Mutations in a minibinder designed against the heme-degrading monooxygenase HmoA

A histidine that hydrogen-bonds to the backbone of a binder loop marks the site considered here on HmoA, a heme-degrading monooxygenase from Actinomycetes. The binder is a 70-residue minibinder. All structures and effects on binding are computed predictions, plausible estimates rather than measurements.

Target sequence: MADTQVFRVMLRMQILPGKEQEFERVWYSVADVVGENPANVGQWLSKSAEEEGVYYIMSDWADEAGFRAFERSDAHVEHRKKLHPYRSHGTMTTQHVVFDLGRERLEARR

Starting binder sequence: QNFKFDLKNPSVINILKSVFLGEDFMYLDDEELKKVAKKAAKKYGYSDEFVDELFKKYSPYELETIAIKA

A model of the two together, with the target as the first chain:
């Protein structure tokens, strides 16, 4: 039953050569800027297994309006400013989550 | 304020490319990027207000995506 429409934002970022570890540390250090927003449901940082230097930042939001409000906020401006020096280009796609069969099962097993 | 943005318009795309594909992009914060956008927009007859409203309505990541993919 897909009665929840989590709004997912996926950023694909090319990180500058040699800046990968620092980017990972900075991303983690500023994650609360996003996570403290009441509309944020989750965040993930992934490193591409195929493309050198490529990272994916995934964030889940209770709805699109919540994400768009965050985007307009001063908190978002500051978050972007802290991540900006580490990457050359980034693209964004958006998604509506249809099914989520994920981490609840893994956490229940632990 | 009453603008209906056409992100397929070639002039708008050229403004975005000037900003997000410019050589200095990596060294500019969001306010500096908006200043670059206003300078470029003036060449195409768009006001500072048009740029302010464009950057208010769309995510900087969305605008960058348009510039890259267009």
């Amino acid at each position: 039953m897909a009665d929840t429409q989590v709004f997912r934002v996926m950023l694909r970022m090319q990180i500058l050569p040699g800046k990968e570890q620092e980017f990972e540390r900075v991303w983690y250090s500023v994650a609360d800027v996003v996570g403290e927003n009441p509309a944020n449901v989750g965040q993930w940082l992934s490193k591409s297994a195929e493309e050198e230097g490529v990272y994916y930042i995934m964030s889940d939001w209770a709805d699109e309006a919540g994400f768009r409000a965050f985007e307009r906020s001063d908190a978002h401006v500051e978050h972007r400013k802290k991540l900006h020096p580490y990457r050359s280009h980034g693209t964004m796609t958006t998604q509506h989550v249809v099914f989520d069969l994920g981490r609840e099962r893994l956490e229940a097993r632990r | 304020q009453n603008f209906k943005f056409d992100l397929k318009n070639p002039s708008v795309i050229n403004i975005l490319k000037s900003v997000f594909l410019g050589e200095d992009f990596m060294y500019l914060d969001d306010e500096e990027l908006k200043k670059v956008a206003k300078k470029a927009a003036k060449k195409y007859g768009y006001s500072d207000e048009f740029v302010d409203e464009l950057f208010k309505k769309y995510s900087p990541y969305e605008l960058e995506t348009i510039a890259i993919k267009a």

In the starting model, the binder loop carrying Phe25, Met26 and Leu28 lies by that histidine, target His84. Binder helix 4 runs along the target strand around Gly90 and Met92, and acidic binder residues pair with target Arg68, Arg80 and Arg87. Each design is made from the best design so far, initially the starting sequence.

The first mutation, Y61A, replaces a helix 4 tyrosine that rests against target Leu11, Met13, Arg80 and Met92. Following Y61A, the binder is predicted to bind far less tightly, and the mutation is dropped. The variant cannot be placed reliably on the target, probably because alanine leaves this largely hydrophobic patch uncovered.

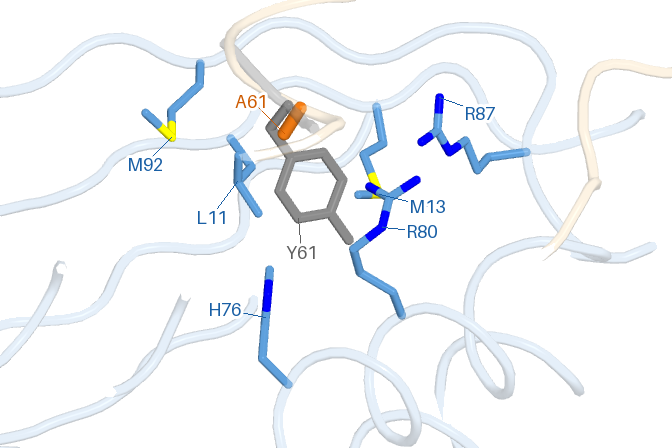
Y61A overlaid on the earlier pose near target Leu11, Met13 and Met92, with the old side chain gray, the new one orange and target residues blue. Each close-up shows one of several predicted models, with close polar atoms joined by dashes; the discussion ignores those that don't recur across predictions.

E64M changes a helix 4 glutamate that forms a salt bridge with target Arg87 and lies against target Gly90, hydrogen-bonding to its backbone. Of the two, the best design so far and the E64M variant, the better predicted binder is the former, by a wide margin. No dependable binding mode emerges. Methionine has similar reach but no carboxylate, which suggests that the polar interactions matter.

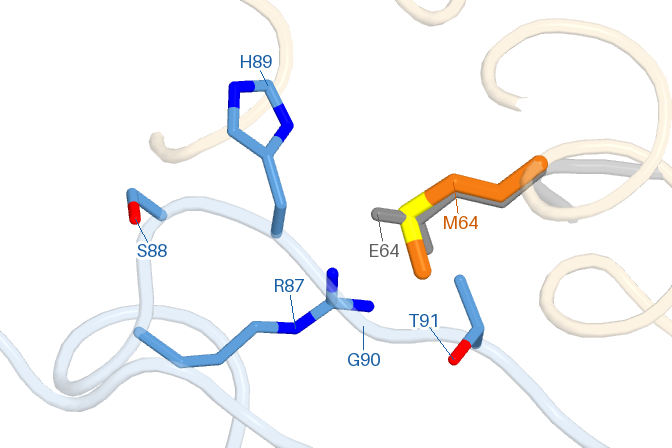
E64M overlaid on the earlier pose, beside target Arg87 and Gly90.

F25K alters the binder loop, where Phe25 leans on target His84 and Arg87 and makes a backbone hydrogen bond to the histidine. Applied to this binder, F25K yields a much looser predicted binder and is discarded. Its position on the target is uncertain. Lysine removes the aromatic face and brings positive charge near target Arg87, and either could be costly.

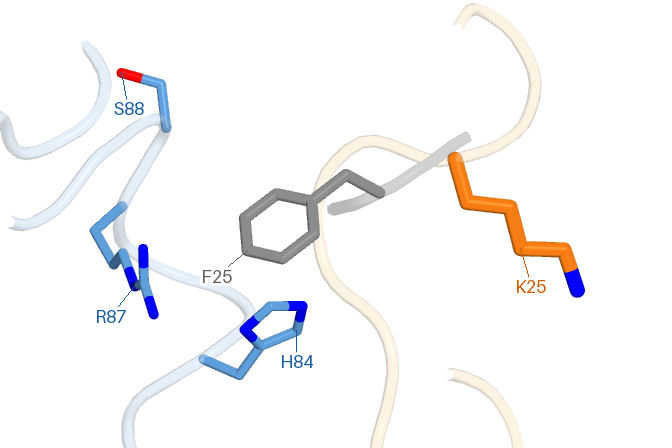
F25K overlaid on the earlier pose, with target His84, Arg87 and Ser88.

Y61L puts leucine in place of the binder tyrosine that contacts target Leu11, Met13, Arg80 and Met92. Within the binder, this change greatly decreases predicted affinity, so tyrosine stays. The model gives no trustworthy contacts. Hydrophobicity alone seems insufficient, perhaps because leucine lacks the length, flat ring and hydroxyl of tyrosine.

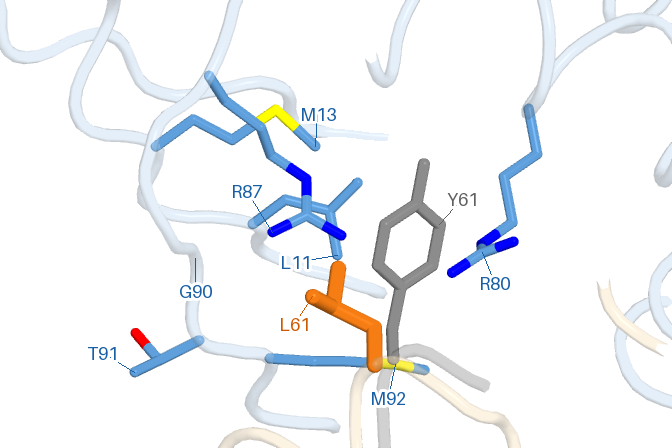
Y61L among target Leu11, Met13, Arg80 and Met92.

S59K changes the loop serine just before binder helix 4, which touches and hydrogen-bonds to target Glu71. If tested, it is expected to come out far behind the best design so far, and it is not kept. The complex is poorly defined. Although lysine could in principle pair with glutamate, its long side chain may not fit where serine makes a close hydrogen bond.

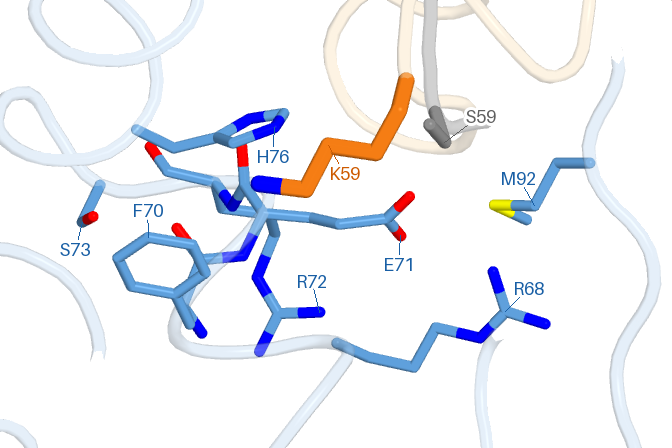
S59K overlaid on the earlier pose, near target Arg68, Glu71 and His76.

E64Y puts an aromatic ring in place of the binder glutamate that engages target Arg87 and Gly90. The predicted effect is that binding gets much weaker, and glutamate is retained. No convincing pose is found. As with methionine, loss of the negative charge is a plausible cause, here possibly compounded by bulk against the target strand.

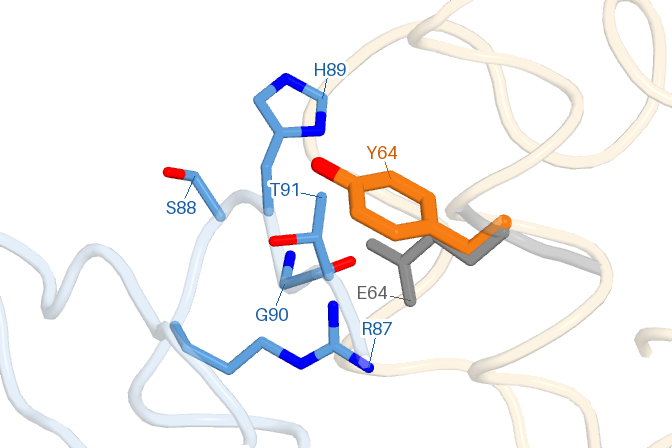
E64Y overlaid on the earlier pose, along target Arg87 to Thr91.

Y61V places a short, branched residue where binder Tyr61 meets target Leu11, Met13, Arg80 and Met92. Following Y61V, the binder is expected to hold the target far less tightly, and the mutation is set aside. Its placement is unresolved. Together, the alanine, leucine and valine results suggest that smaller aliphatic groups cannot span the surface that tyrosine covers.

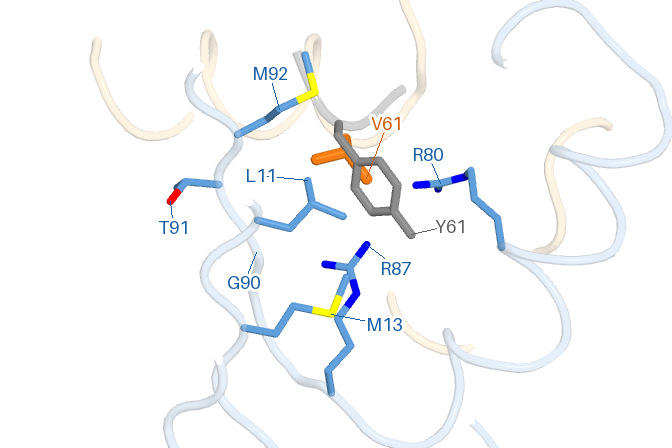
Y61V overlaid on the earlier pose, with target Leu11, Met13 and Met92.

M26L replaces the binder loop methionine that touches target Leu16. Between the best design so far and this variant, the better predicted binder is the existing design. The variant has no reliable pose from which to read a cause. Branching in leucine may suit this spot less well than the slender, flexible chain of methionine.

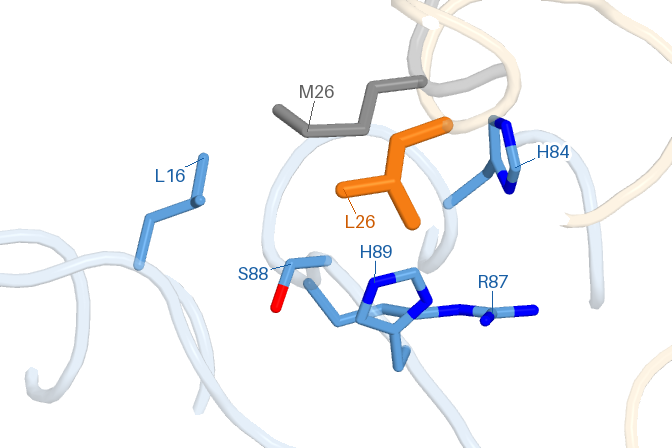
M26L overlaid on the earlier pose, near target Leu16 and His84.

M26F exchanges the same methionine, next to target Leu16, for phenylalanine. Applied to this binder, it yields a far looser binder in the prediction and is rejected. Again the model settles on no clear complex. Taken with leucine, the result hints that this loop position accommodates wide hydrophobic side chains poorly.

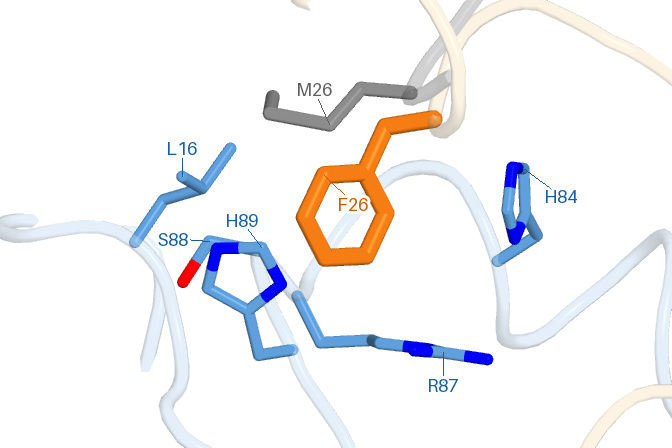
M26F overlaid on the earlier pose, near target Leu16 and Arg87.

The next design combines S59H, P60Q and I68Q. Binder Ser59 hydrogen-bonds to target Glu71, while in helix 4 Pro60 touches target Arg80 and Ile68 touches target His89 and Thr91. These changes sharply decrease computed affinity, and none is kept. The resulting contacts are uncertain. Losing the small serine would be consistent with S59K, but the three effects cannot be separated.

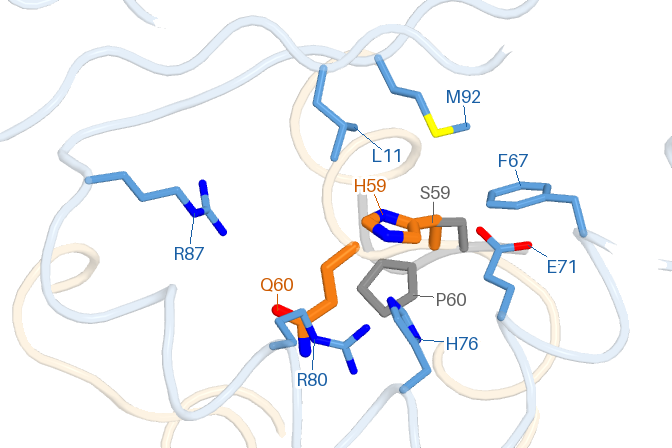
S59H and P60Q, with target Glu71, His76 and Arg80.

I68V trims one carbon from the helix 4 isoleucine that sits against target His89 and Thr91. If tested, it is predicted to come out ahead, and it becomes the best design so far. Binder Val68 keeps the contact with Thr91 but not His89. Elsewhere, binder Leu21 now reaches target His89, and binder Tyr61 gains contact with target His76. The smaller side chain may let the binder settle more closely onto the site.

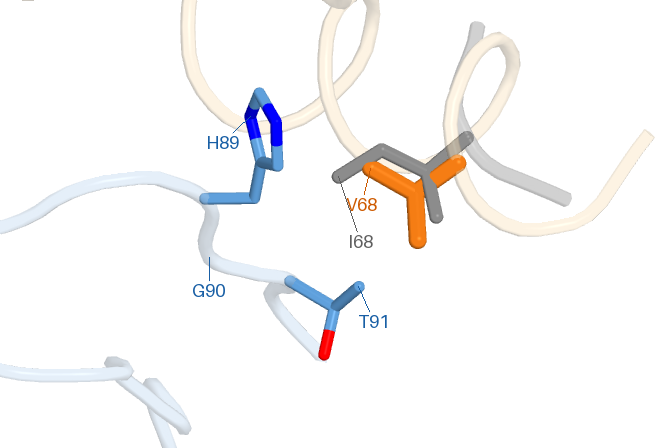
I68V beside target His89, Gly90 and Thr91.

With Val68 carried forward, M26V, L28H and E62K are made together. Binder Met26 touches target Leu16, and the backbone of binder Leu28 bonds to target His84. In helix 4, Glu62 pairs with target Arg68 and contacts target Met92, although it lies near the like charge of target Glu71. The expected effect is weaker binding, so the set is dropped. Binder Val26 still touches Leu16, and its backbone joins that of His28 in bonding to His84, but binder Lys62 loses the salt bridge and only grazes Met92. The charge reversal is a reasonable suspect, though it is not isolated.

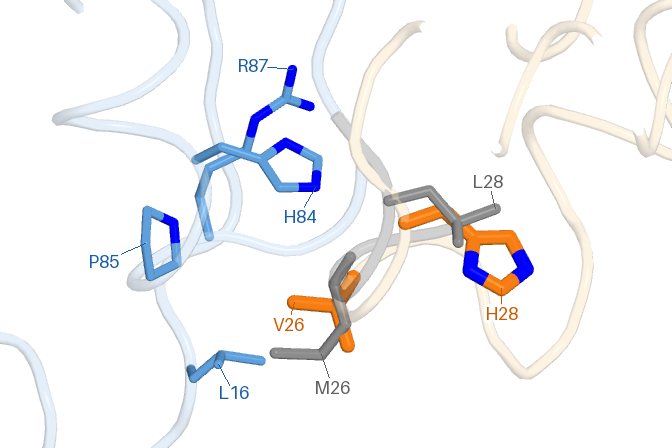
M26V and L28H, with target Leu16, His84 and Pro85.

D30E lengthens the aspartate in binder helix 2 that forms a salt bridge with target Arg80. Following D30E, the binder is predicted to bind less tightly, and aspartate stays. The salt bridge persists, so the contacts do not explain the loss. Ordering a more flexible side chain may carry a cost.

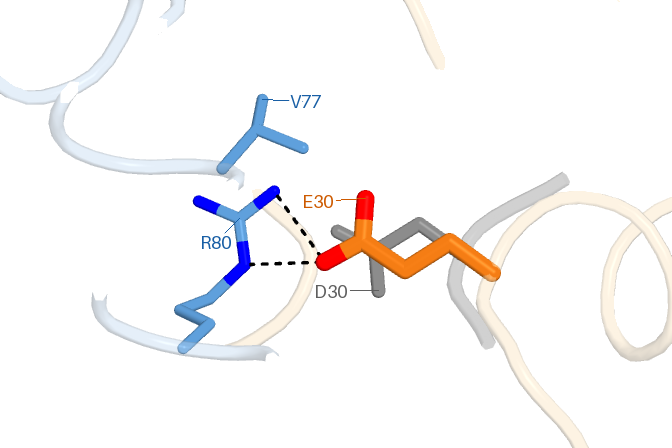
D30E near target Val77 and Arg80.

E64N, T65V and V68L all change binder helix 4. Glu64 engages target Arg87 and Gly90, Thr65 hydrogen-bonds to the backbone of target Met92, and both Thr65 and Val68 touch target Thr91. Of this variant and the best design so far, the latter is by far the better predicted binder. The variant docks in no dependable way. It loses a charge and a hydroxyl and regains bulk at position 68, any of which could disturb the fit along the strand.

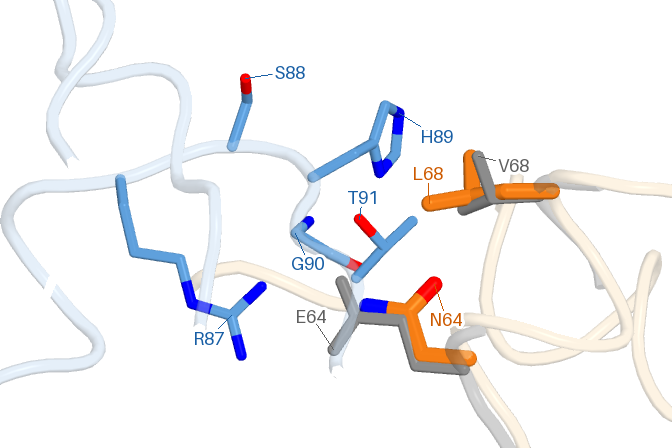
E64N and V68L overlaid on the earlier pose, along target Arg87 to Thr91.

F25S removes the binder loop's phenyl ring at position 25, which now lies against target His84, Arg87 and Ser88. Applied to this binder, it yields a looser predicted binder and is not retained. Binder Ser25 preserves the backbone hydrogen bond to His84, but the ring's packing disappears, as does the contact of binder Leu21 with target His89. Since an uncharged replacement also fares worse, the ring itself probably contributes.

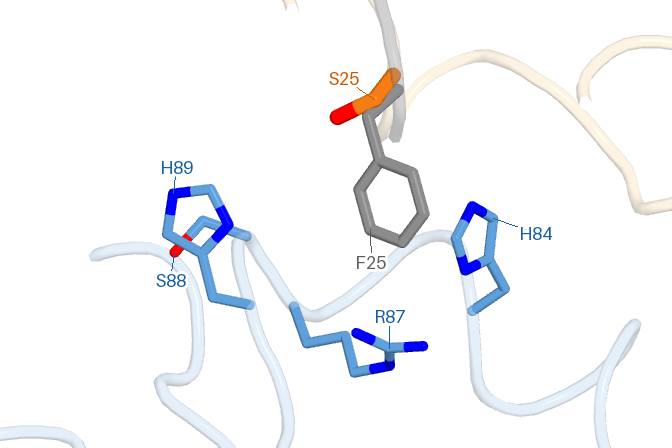
F25S with target His84, Arg87, Ser88 and His89.

P60Y replaces the proline at the start of binder helix 4, which rests on target Arg80. Within the binder, this change increases predicted affinity and is carried forward. Binder Tyr60 touches the same arginine, so the contacts alone do not account for the gain. An aromatic ring may offer arginine a broader surface, possibly with a cation–π interaction.

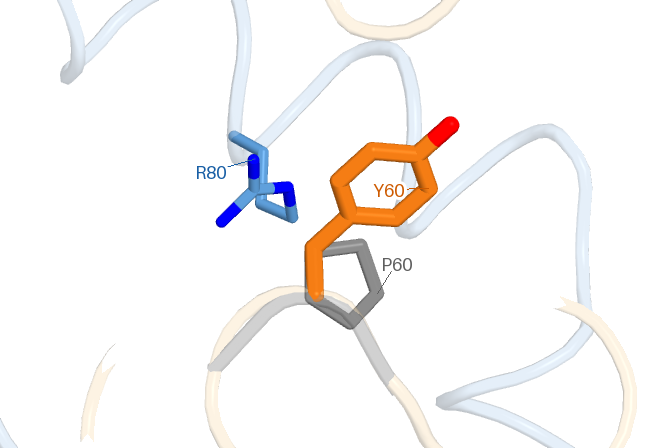
P60Y beside target Arg80.

M26A, Y27K and E64D are then combined. In the binder, Met26 touches target Leu16, its loop neighbor Tyr27 has no persistent target contact, and Glu64 engages target Arg87 and Gly90. The predicted effect is stronger binding, and all three are kept. Binder Ala26 now meets target Pro85, Lys27 still has no regular partner, and Asp64 preserves the interactions of the glutamate. Binder Tyr61 gains contact with target Arg87, while binder Leu21 largely withdraws from target His89. Shorter side chains at 26 and 64 may allow a closer fit, but no single mutation can be credited.

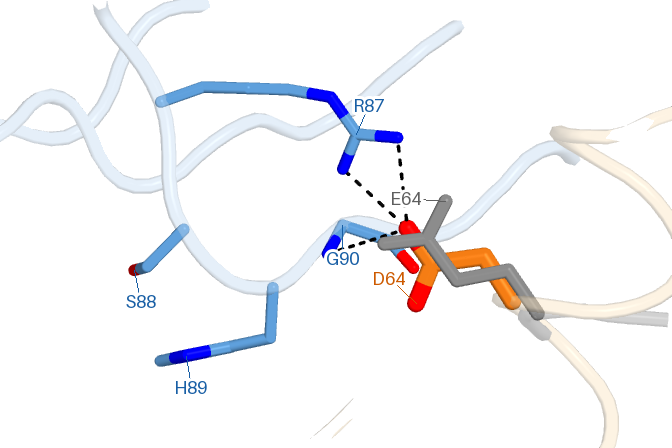
E64D with target Arg87, Ser88, His89 and Gly90.

Another design combines L21G, F25K and V68Q. Leu21, in binder helix 1, only brushes target His89; binder Phe25 lies against target His84, Arg87 and Ser88; and binder Val68 now touches target His89 as well as Thr91. If tested, the variant is expected to fall far behind the best design so far, and it is discarded. No reliable complex is obtained. F25K was damaging alone in the starting design and may be so here, while glycine could destabilize the helix and glutamine weaken nonpolar packing.

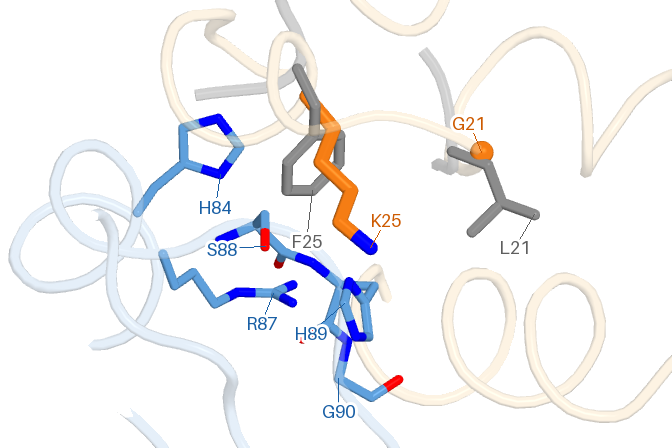
F25K and L21G overlaid on the earlier pose, near target His84, Arg87 and His89.

The best design overall carries M26A, Y27K, P60Y, E64D and I68V. It is predicted to bind far better than the starting design, and its interface is modelled with confidence.

Final binder sequence: QNFKFDLKNPSVINILKSVFLGEDFAKLDDEELKKVAKKAAKKYGYSDEFVDELFKKYSYYELDTIAVKA

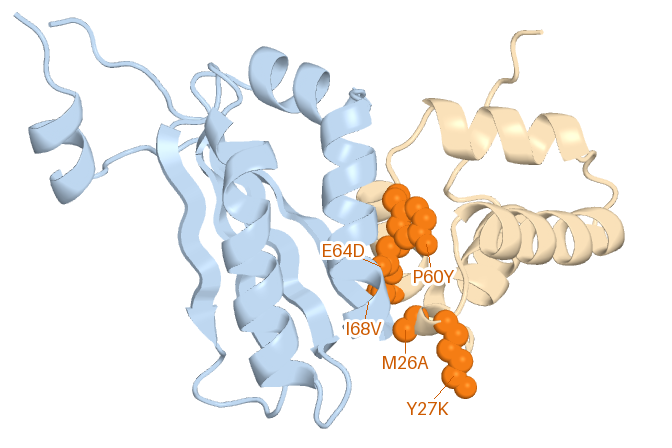
The final complex, with the target pale blue, the binder pale orange and side chains that differ from the start as orange spheres.

For this target, the predictions favor aromatic side chains at three binder positions: Tyr61 over target Leu11, Met13 and Met92, Phe25 against target His84 and Arg87, and Tyr60 against target Arg80 and His84. They also favor acidic partners for the target's arginines. Aspartate is preferred to glutamate at binder position 30, opposite Arg80, and either acid at 64 can pair with Arg87. Support for binder Glu62 opposite Arg68 is weaker, because it is changed only in combination.

Around these anchors, the predictions favor compact binder residues: Ser59 bonding to target Glu71, Val68 on target Thr91 and, less certainly, Ala26 by target Pro85 and Thr65 bonding to the backbone of target Met92. The favored design also keeps its loop backbone hydrogen-bonded to target His84. The changes predicted to be worth avoiding are removal of the ring at binder position 25 or 61, loss of the carboxylate at 64, a long cationic side chain at 59, and wide hydrophobic side chains at 26.